The target was glutathione peroxidase from Comamonadaceae, possibly a single domain of it: MNDTTERPPLPDHLSIDPRSPHHVAAVFAHDIGIRFNDKERMDVEEYCISEGWIKVPAGKTVDRKGKPLLIKLKGKVEAFYA

The starting antibody Fv, numbered sequentially along each chain, was: VH: QVQLQESGAGLVKPSETLSLTCGVAGGDIRDDDWSWIRQPPGKGLEWIGEIMEGGETVYNPSLKSRVTISVDTSKSQFSLKLSSVTAADTAVYYCARTDDYDDDGNELDYWGQGTLVTVSS VL: DIQMTQSPSILSASVGDRVTITCRASQSIFTHLAWYQQKPGKAPTLVIYDAWDLQSGVPSRFSGTESGTEFTLTISSLQPDDFATYYCQQTIPLPLTFGQGTKLEIK

Co-folded model of the target and the binder:
């Protein structure tokens, strides 16, 4: 069945974390792709297009609370529905 | 804005326990992580340890056998006890908030003014 | 434990100078480095987090860079208020560790 609601525009700033003020639940009803410096990445947890950064896990490194450590990478960011 | 202030005795005898309290205002002490840092006169900074949201503590391995950090949420205070002190423990002691809610690392974004503790007979 | 090595230990400069302080980590810390400013008799204050992001209220003459394990703090045009001791700190693995400090003095 088609969802008759158009997919919302992807925001400039989006986080996968439901507790983030940048979490927009409606967009996560769809598959989202991210290109960083023209190369697709599958590990992006937060992005900002206008500021030009993504946040990704630093391998298997964890913070002091056992959560994946995120690092910020600066570059060109594109978001799209897959 | 969170505000922090250290209090406690400024003079401690060798072999005794150093005991400090940090008062926290302008925020809910239960919502953040809290660190103790020290600085011997004219020297650099040393992280002592922290108490995390939920009550877990992590201590610098160089000190961990002597350190206890605790929180009293009803008084909006957290505390440092350092046992068996020597002259090497003479320092300015700071409390600070540890910022880590967005997984960007562990910055110390608000600091108390510091209190000098001298270990001397 | 990660060792943070700062250089220089003392830097003499004049108002208006461009100054750069360097911090090197003994192993990779990605961008998880903070810079603090400390004036005599005062607590440190956070200047830079995530290697290059300015803390709220910090003048734009401050900037940070990261290249591998080498980090810099730059003040583009030194002001009288900037004479202080600066510390870097790695912010990932416990224990949290600081550089030994760089004292920025008036020439």
């Amino acid at each position: 069945m088609n969802d008759t609601t158009e997919r919302p525009p992807l925001p400039d700033h989006l986080s996968i974390d439901p507790r983030s003020p940048h979490h927009v639940a409606a967009v996560f009803a769809h598959d989202i792709g991210i290109r960083f410096n023209d190369k697709e990445r599958m590990d992006v947890e937060e992005y900002c297009i206008s500021e030009g950064w993504i946040k990704v896990p630093a391998g298997k490194t964890v913070d002091r609370k056992g959560k994946p450590l995120l690092i910020k990478l600066k570059g060109k960011v594109e978001a799209f529905y897959a | 804005q969170v505000q922090l202030q250290e209090s406690g005795a400024g003079l401690v005898k060798p072999s005794e326990t150093l005991s400090l309290t940090c008062g926290v205002a302008g925020g809910d002490i239960r919502d953040d992580d809290w660190s103790w840092i020290r600085q011997p006169p004219g020297k650099g900074l040393e992280w002592i340890g922290e108490i995390m949201e939920g009550g877990e503590t992590v201590y610098n391995p160089s000190l961990k056998s002597r350190v206890t950090i605790s929180v009293d949420t009803s008084k909006s205070q957290f505390s440092l006890k350092l046992s068996s002190v020597t002259a090497a423990d003479t320092a300015v002691y700071y409390c600070a908030r540890t910022d880590d809610y967005d997984d960007d690392g562990n910055e110390l974004d608000y600091w108390g003014q510091g209190t000098l503790v001298t270990v001397s007979s | 434990d990660i060792q943070m090595t700062q250089s220089p230990s003392i830097l003499s400069a004049s108002v208006g100078d461009r100054v750069t302080i360097t911090c090197r980590a003994s192993q990779s810390i990605f961008t998880h480095l903070a810079w603090y400013q400390q004036k005599p008799g005062k607590a440190p204050t956070l200047v830079i987090y995530d290697a290059w992001d300015l803390q709220s209220g910090v003048p734009s003459r401050f900037s940070g860079t990261e290249s591998g394990t080498e980090f810099t703090l730059t003040i583009s045009s030194l002001q009288p208020d900037d004479f202080a001791t600066y510390y870097c700190q790695q912010t990932i693995p416990l224990p949290l560790t600081f550089g030994q400090g760089t004292k920025l003095e008036i020439k």

All structures and binding effects here were predicted rather than measured, and experiments might tell a different story.

The first variant changed heavy-chain aspartate 103 to asparagine and light-chain phenylalanine 30 to isoleucine, and it ranked lower than the starting design, which remained the reference. The mutations removed a charge from CDR-H3 and an aromatic ring from CDR-L1. Neither antibody could be placed reliably on the target, so no contact could account for the drop.

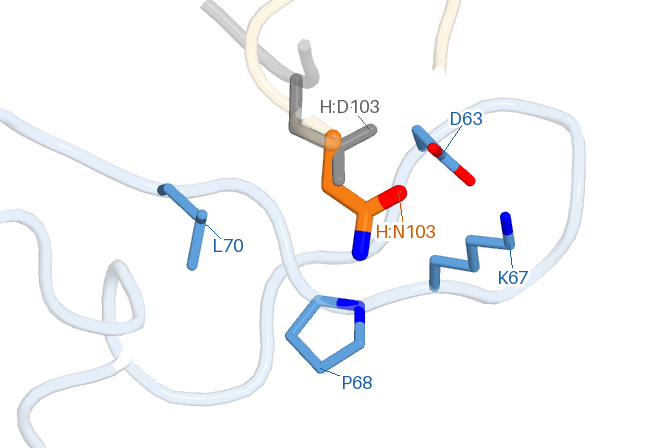
Heavy-chain aspartate 103 (gray) to asparagine (orange), with target Asp63, Lys67, Pro68 and Leu70 in blue. The close-ups each come from a single predicted structure, whose polar contacts are dashed; only those that persist from model to model count as bonds in the text.

Mutating heavy-chain aspartate 100 to tyrosine, heavy-chain asparagine 106 to aspartate and light-chain phenylalanine 30 to valine was computed to be unfavorable. This moved a negative charge along CDR-H3 and again replaced the CDR-L1 ring with a smaller, branched side chain. The binding mode stayed uncertain, and the three effects could not be separated.

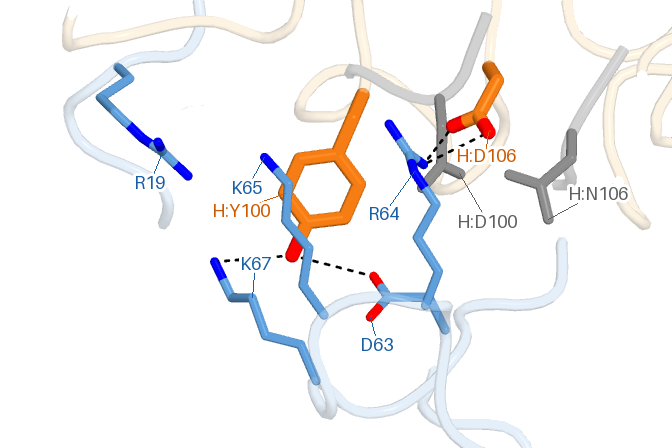
Heavy-chain aspartate 100 to tyrosine and asparagine 106 to aspartate, with target Arg19, Asp63, Arg64, Lys65 and Lys67.

The next variant took heavy-chain glutamate 50 to isoleucine, heavy-chain aspartate 103 to glycine and light-chain aspartate 53 to glycine, and the predicted effect was negative. Three loops each lost a carboxylate, and the glycines may have loosened the backbone, but there was no dependable complex in which to check either explanation.

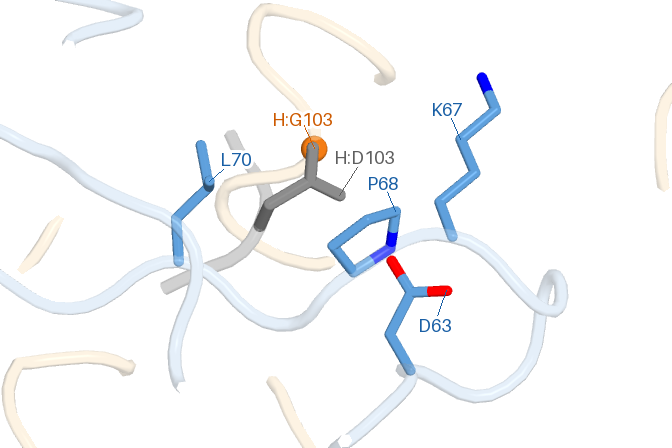
Heavy-chain aspartate 103 to glycine, shown with target Asp63, Lys67, Pro68 and Leu70.

On its own, heavy-chain aspartate 103 to serine left the ranking about the same and was not kept. The placement was still unresolved, although the result suggested that a small neutral side chain could stand in for this acid.

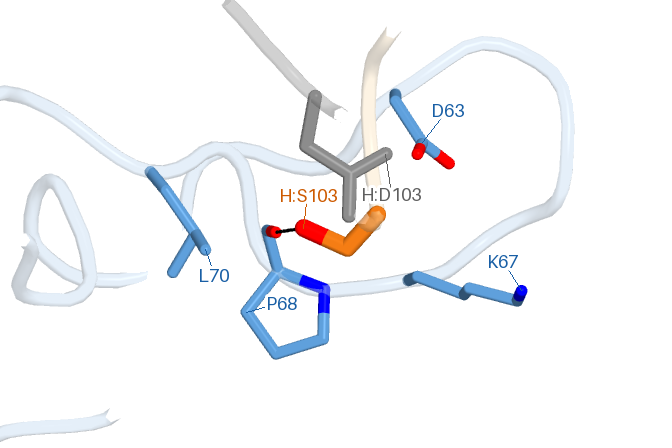
Heavy-chain aspartate 103 to serine, with target Asp63, Lys67, Pro68 and Leu70.

Pairing heavy-chain aspartate 103 to serine with heavy-chain threonine 98 to isoleucine was expected to hurt. Since the serine alone had been neutral, the cost probably came from the isoleucine or from the combination. A larger, nonpolar residue at the base of CDR-H3 might alter how the loop sits, though no trustworthy pose was available to show it.

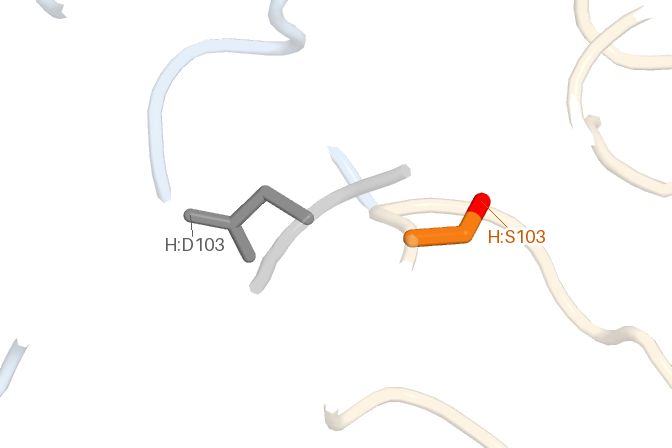
Heavy-chain aspartate 103 to serine, with the reference laid onto the variant's pose and no target residue near enough to draw.

Changing light-chain histidine 32 to leucine and light-chain isoleucine 92 to leucine was computed to be roughly neutral. The first made a CDR-L1 position purely aliphatic, and the second only moved a side-chain branch in CDR-L3. The antibody still lacked a well-defined orientation, and the reference stood.

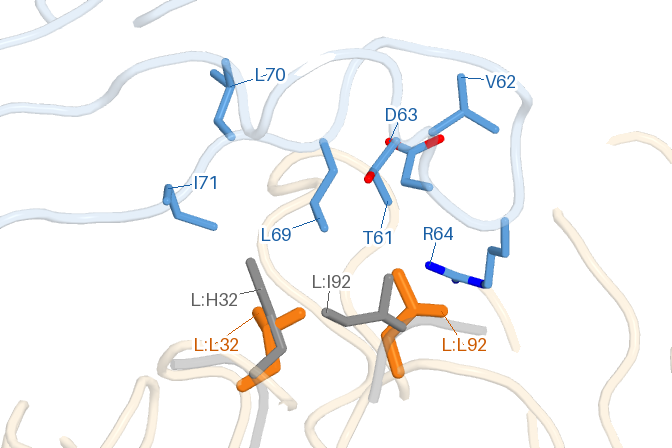
Light-chain histidine 32 and isoleucine 92, each mutated to leucine, with target residues including Arg64, Leu69, Leu70 and Ile71.

Heavy-chain aspartate 100 to tryptophan, together with heavy-chain aspartate 102 to alanine, ranked about level with the reference. Neither new side chain made a consistent contact with the target, so the large indole apparently found no surface to bury itself against. Both mutations were dropped.

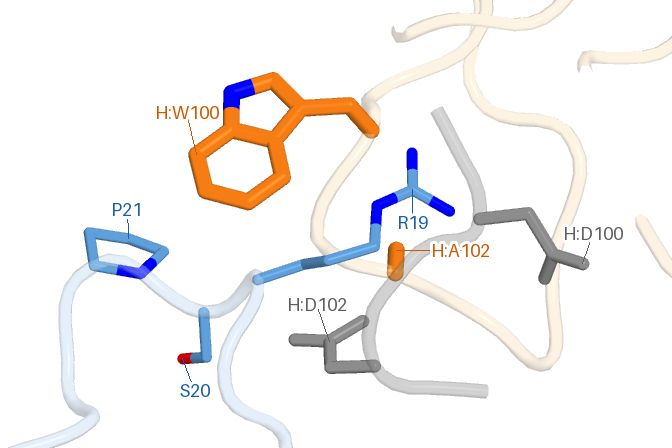
Heavy-chain aspartate 100 to tryptophan and aspartate 102 to alanine, with the reference superposed on the new pose and target Arg19, Ser20 and Pro21 drawn.

A variant with heavy-chain methionine 52 to glutamine and heavy-chain asparagine 106 to alanine ranked higher and became the reference. Where the starting design had no credible pose, heavy-chain Gln52 in CDR-H2 now lay against target Lys65, and heavy-chain Ala106 in CDR-H3 against target Arg64. Glutamine is a plausible polar neighbor for lysine, and alanine may leave room for the long arginine to settle. Either mutation, or both, could have produced the gain.

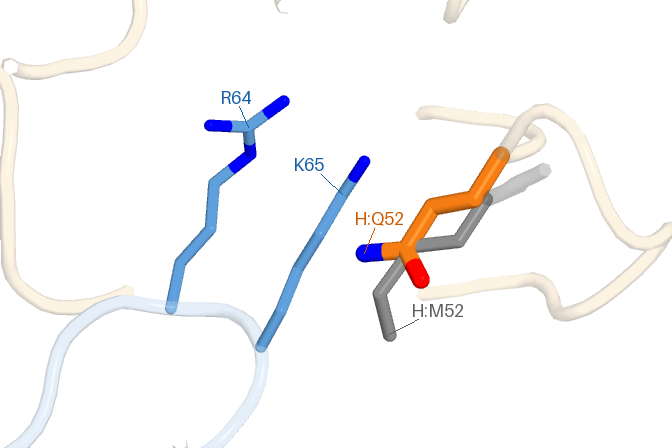
Heavy-chain methionine 52 to glutamine, with target Arg64 and Lys65.

The single mutation of light-chain histidine 32 to phenylalanine was expected to help, and it was carried forward. The histidine had rested on target Leu69 and hydrogen-bonded to the backbone of target Leu70. Phenylalanine gave up that bond and kept the Leu69 contact, which suggested that a nonpolar ring against the leucine was worth more here than the polar interaction.

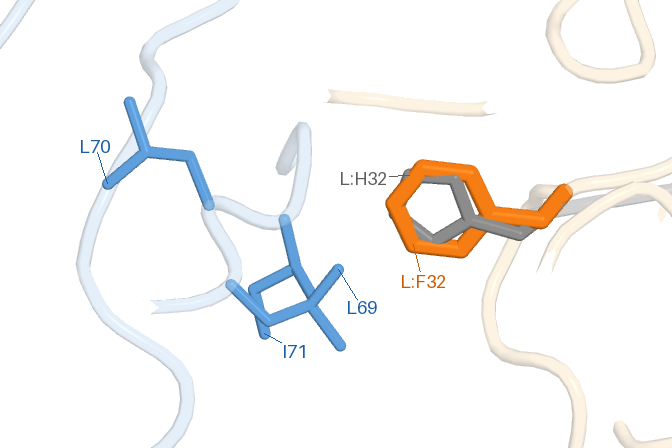
Light-chain histidine 32 to phenylalanine, beside target Leu69, Leu70 and Ile71.

For light-chain proline 93 to lysine, the predicted effect was positive, and the lysine joined the reference. Neither residue engaged the target steadily, so the contacts did not explain the improvement. Releasing the proline's backbone constraint may have let neighboring CDR-L3 residues sit better, but that was conjecture.

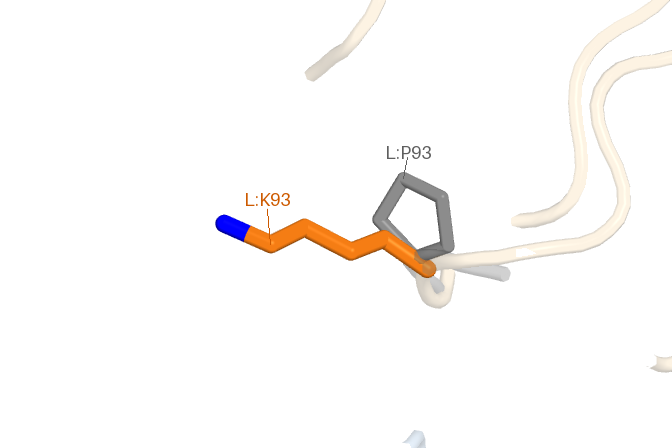
Light-chain proline 93 to lysine, with no target residue close enough to show.

Heavy-chain alanine 106 to aspartate, combined with light-chain aspartate 53 to glutamate, was computed to be unfavorable and was discarded. Heavy-chain Asp106 stayed against target Arg64 and even added a salt bridge to it, while heavy-chain Asp102 no longer sat near the like charge of target Glu46. In CDR-L2, light-chain Glu53 preserved the salt bridge to target Lys72, but its longer reach brought it close to target Glu51. That repulsion, or the cost of stripping water from the new aspartate, may have outweighed the apparent gains.

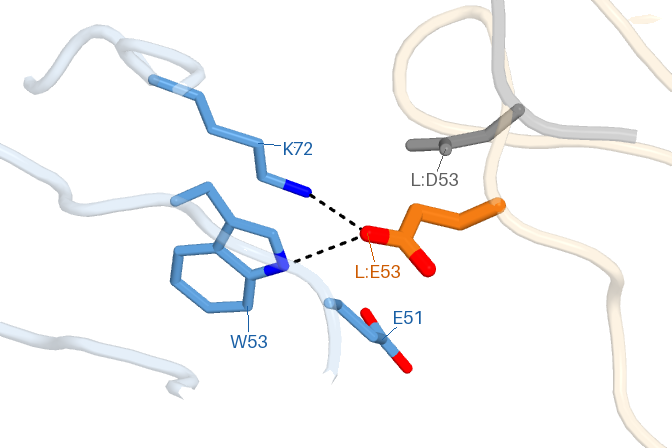
Light-chain aspartate 53 to glutamate, with target Glu51, Trp53 and Lys72.

Mutating light-chain threonine 31 to asparagine and light-chain aspartate 53 to serine was computed to be favorable, and both were retained. The threonine had only grazed target Lys72, whereas the asparagine packed against it and hydrogen-bonded to its backbone. The serine surrendered the salt bridge to that lysine and hardly reached it, but light-chain Asp50 and Trp52 now closed against it. Elsewhere, heavy-chain Asp100 lost its salt bridges to target Arg64 and Lys65, and heavy-chain Asp102 was no longer near target Glu46. A snugger fit around target Lys72 seemed to more than repay the lost ion pairs.

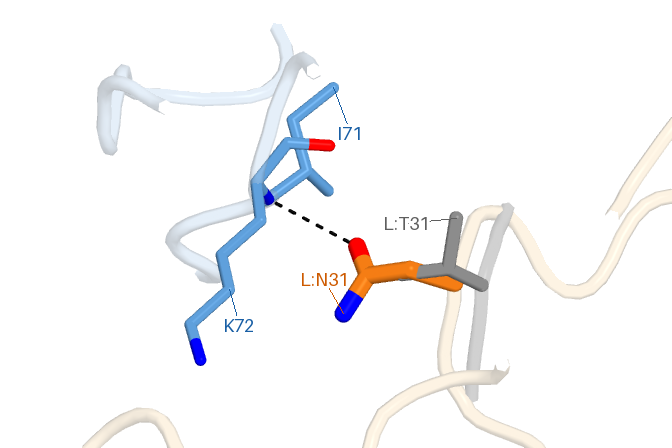
Light-chain threonine 31 to asparagine, with target Ile71 and Lys72.

The light-chain mutations phenylalanine 30 to leucine, tryptophan 52 to tyrosine and isoleucine 92 to threonine together ranked far lower than the reference. Beforehand, light-chain Phe30 had covered target Leu69 and Ile71, light-chain Trp52 had lain along target Lys72 and Lys74, and light-chain Ile92 had met target Leu69. Afterward, the antibody could no longer be placed with confidence. Each mutation reduced nonpolar surface, so the light chain's hydrophobic grip probably gave way, though no single change could be blamed.

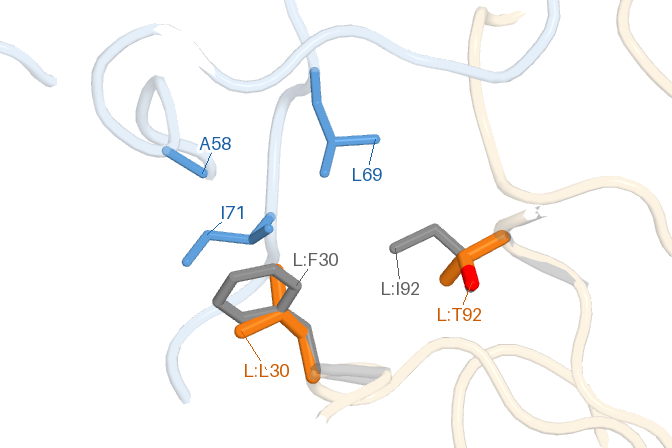
Light-chain phenylalanine 30 to leucine and isoleucine 92 to threonine, laid onto the reference pose with target Ala58, Leu69 and Ile71.

With heavy-chain aspartate 103 to serine and heavy-chain alanine 106 to tyrosine, the predicted effect was negative, and the reference stayed. The serine brushed target Lys55, where the aspartate had had no regular partner, and the tyrosine kept the contact with target Arg64 while adding a hydrogen bond to its backbone. Heavy-chain Asp102 also escaped the nearby like charge of target Asp17, but heavy-chain Gln52 came off target Lys65. As the serine had been neutral in the starting design, the likelier cause was the bulky tyrosine displacing neighboring contacts.

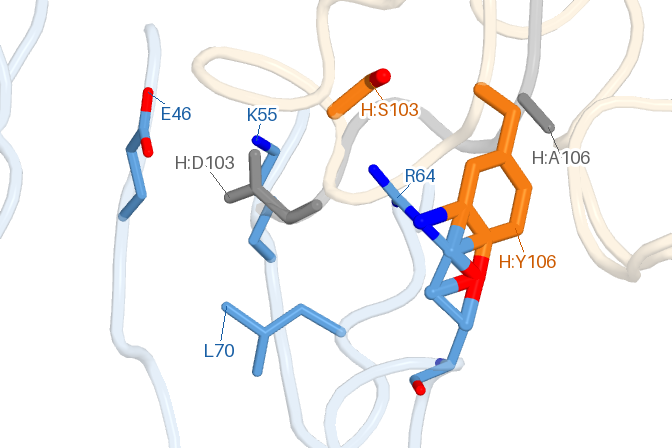
Heavy-chain alanine 106 to tyrosine and aspartate 103 to serine, with target Glu46, Lys55, Arg64 and Leu70.

Another variant changed heavy-chain glycine 54 to serine, heavy-chain aspartate 100 to threonine and light-chain isoleucine 92 to leucine; it was expected to help and became the reference. Locally, little changed: heavy-chain position 54 still had no lasting contact, heavy-chain Thr100 just reached target Lys65 where the aspartate had been disengaged, and light-chain Leu92 took over the packing against target Leu69. Further along CDR-H3, however, the backbones of heavy-chain Asp102 and Asp104 gained hydrogen bonds to target Lys55 and Arg64, respectively, and the former residue no longer lay close to target Asp17. The benefit may therefore have come from reseating the loop.

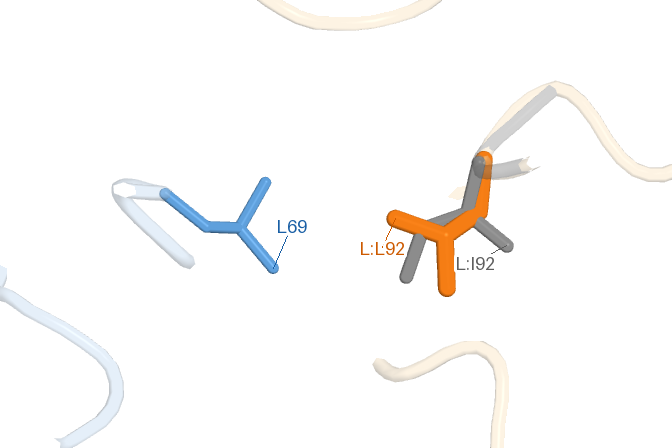
Light-chain isoleucine 92 to leucine, next to target Leu69.

Heavy-chain aspartate 33 to tyrosine with heavy-chain aspartate 104 to tryptophan was computed to be strongly unfavorable. In CDR-H1, heavy-chain Asp33 had formed salt bridges with both target Arg64 and Lys65; tyrosine touched both and hydrogen-bonded to the lysine, but offered no countercharge. Heavy-chain Asp104, despite lying near target Asp63, had hydrogen-bonded to target Arg64 and the backbone of target Leu70, whereas tryptophan merely leaned on that leucine. Heavy-chain Gln52 and Ala106 lost their packing too, suggesting that the large rings both removed polar anchors and crowded the site.

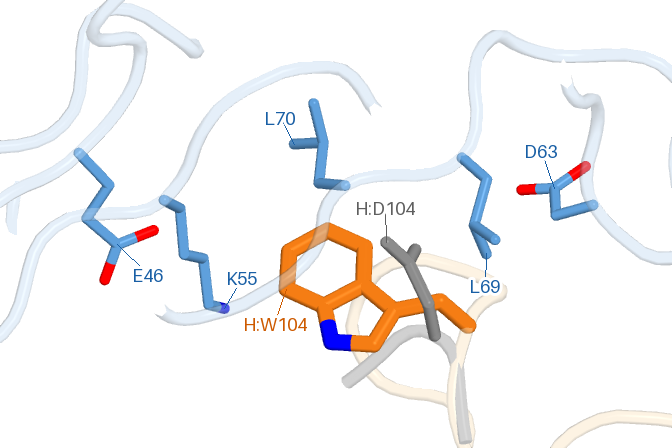
Heavy-chain aspartate 104 to tryptophan, with target Glu46, Lys55, Asp63, Leu69 and Leu70.

The best design overall carried heavy-chain Gln52, Ser54, Thr100 and Ala106 with light-chain Asn31, Phe32, Ser53, Leu92 and Lys93. It ranked far higher than the start, and its interface was predicted with moderate confidence. Its sequence was: VH: QVQLQESGAGLVKPSETLSLTCGVAGGDIRDDDWSWIRQPPGKGLEWIGEIQESGETVYNPSLKSRVTISVDTSKSQFSLKLSSVTAADTAVYYCARTDTYDDDGAELDYWGQGTLVTVSS VL: DIQMTQSPSILSASVGDRVTITCRASQSIFNFLAWYQQKPGKAPTLVIYDAWSLQSGVPSRFSGTESGTEFTLTISSLQPDDFATYYCQQTLKLPLTFGQGTKLEIK

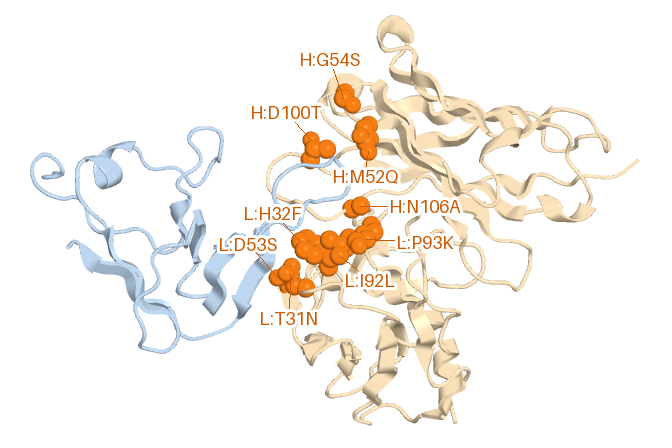
The whole final complex, with the target pale blue, the antibody pale orange and the side chains that differ from the start as orange spheres.

Taken together, the predictions favored a binder that matched the changing chemistry along target residues 64 to 74. At target Arg64 and Lys65, they favored acids and compact neighbors: heavy-chain Asp33 paired with both residues and heavy-chain Glu50 with the arginine, while heavy-chain Gln52 and Ala106 and light-chain Leu94 supplied packing. Heavy-chain Asp102 and Asp104 added hydrogen bonds involving the backbone, and heavy-chain Tyr101 reached a separate target loop at Arg19 and Pro21.

At target Leu69 and Ile71, the preference was for substantial nonpolar side chains, namely light-chain Phe30, Phe32 and Leu92, of which only Phe32 was tested alone. Around target Lys72, it was for close enclosure, with an amide at light-chain 31, an acid at light-chain 50 and a broad aromatic at light-chain 52 that also met target Trp53 and Lys74.

The predictions disfavored shrinking the light-chain hydrophobic residues together, and they ran against variants that put large rings at heavy-chain 33, 104 or 106 or extended an acid toward target Glu51, although all these lessons came from combined mutations. An extra salt bridge or hydrogen bond did not guarantee a predicted gain; what happened to the surrounding contacts appeared to matter at least as much.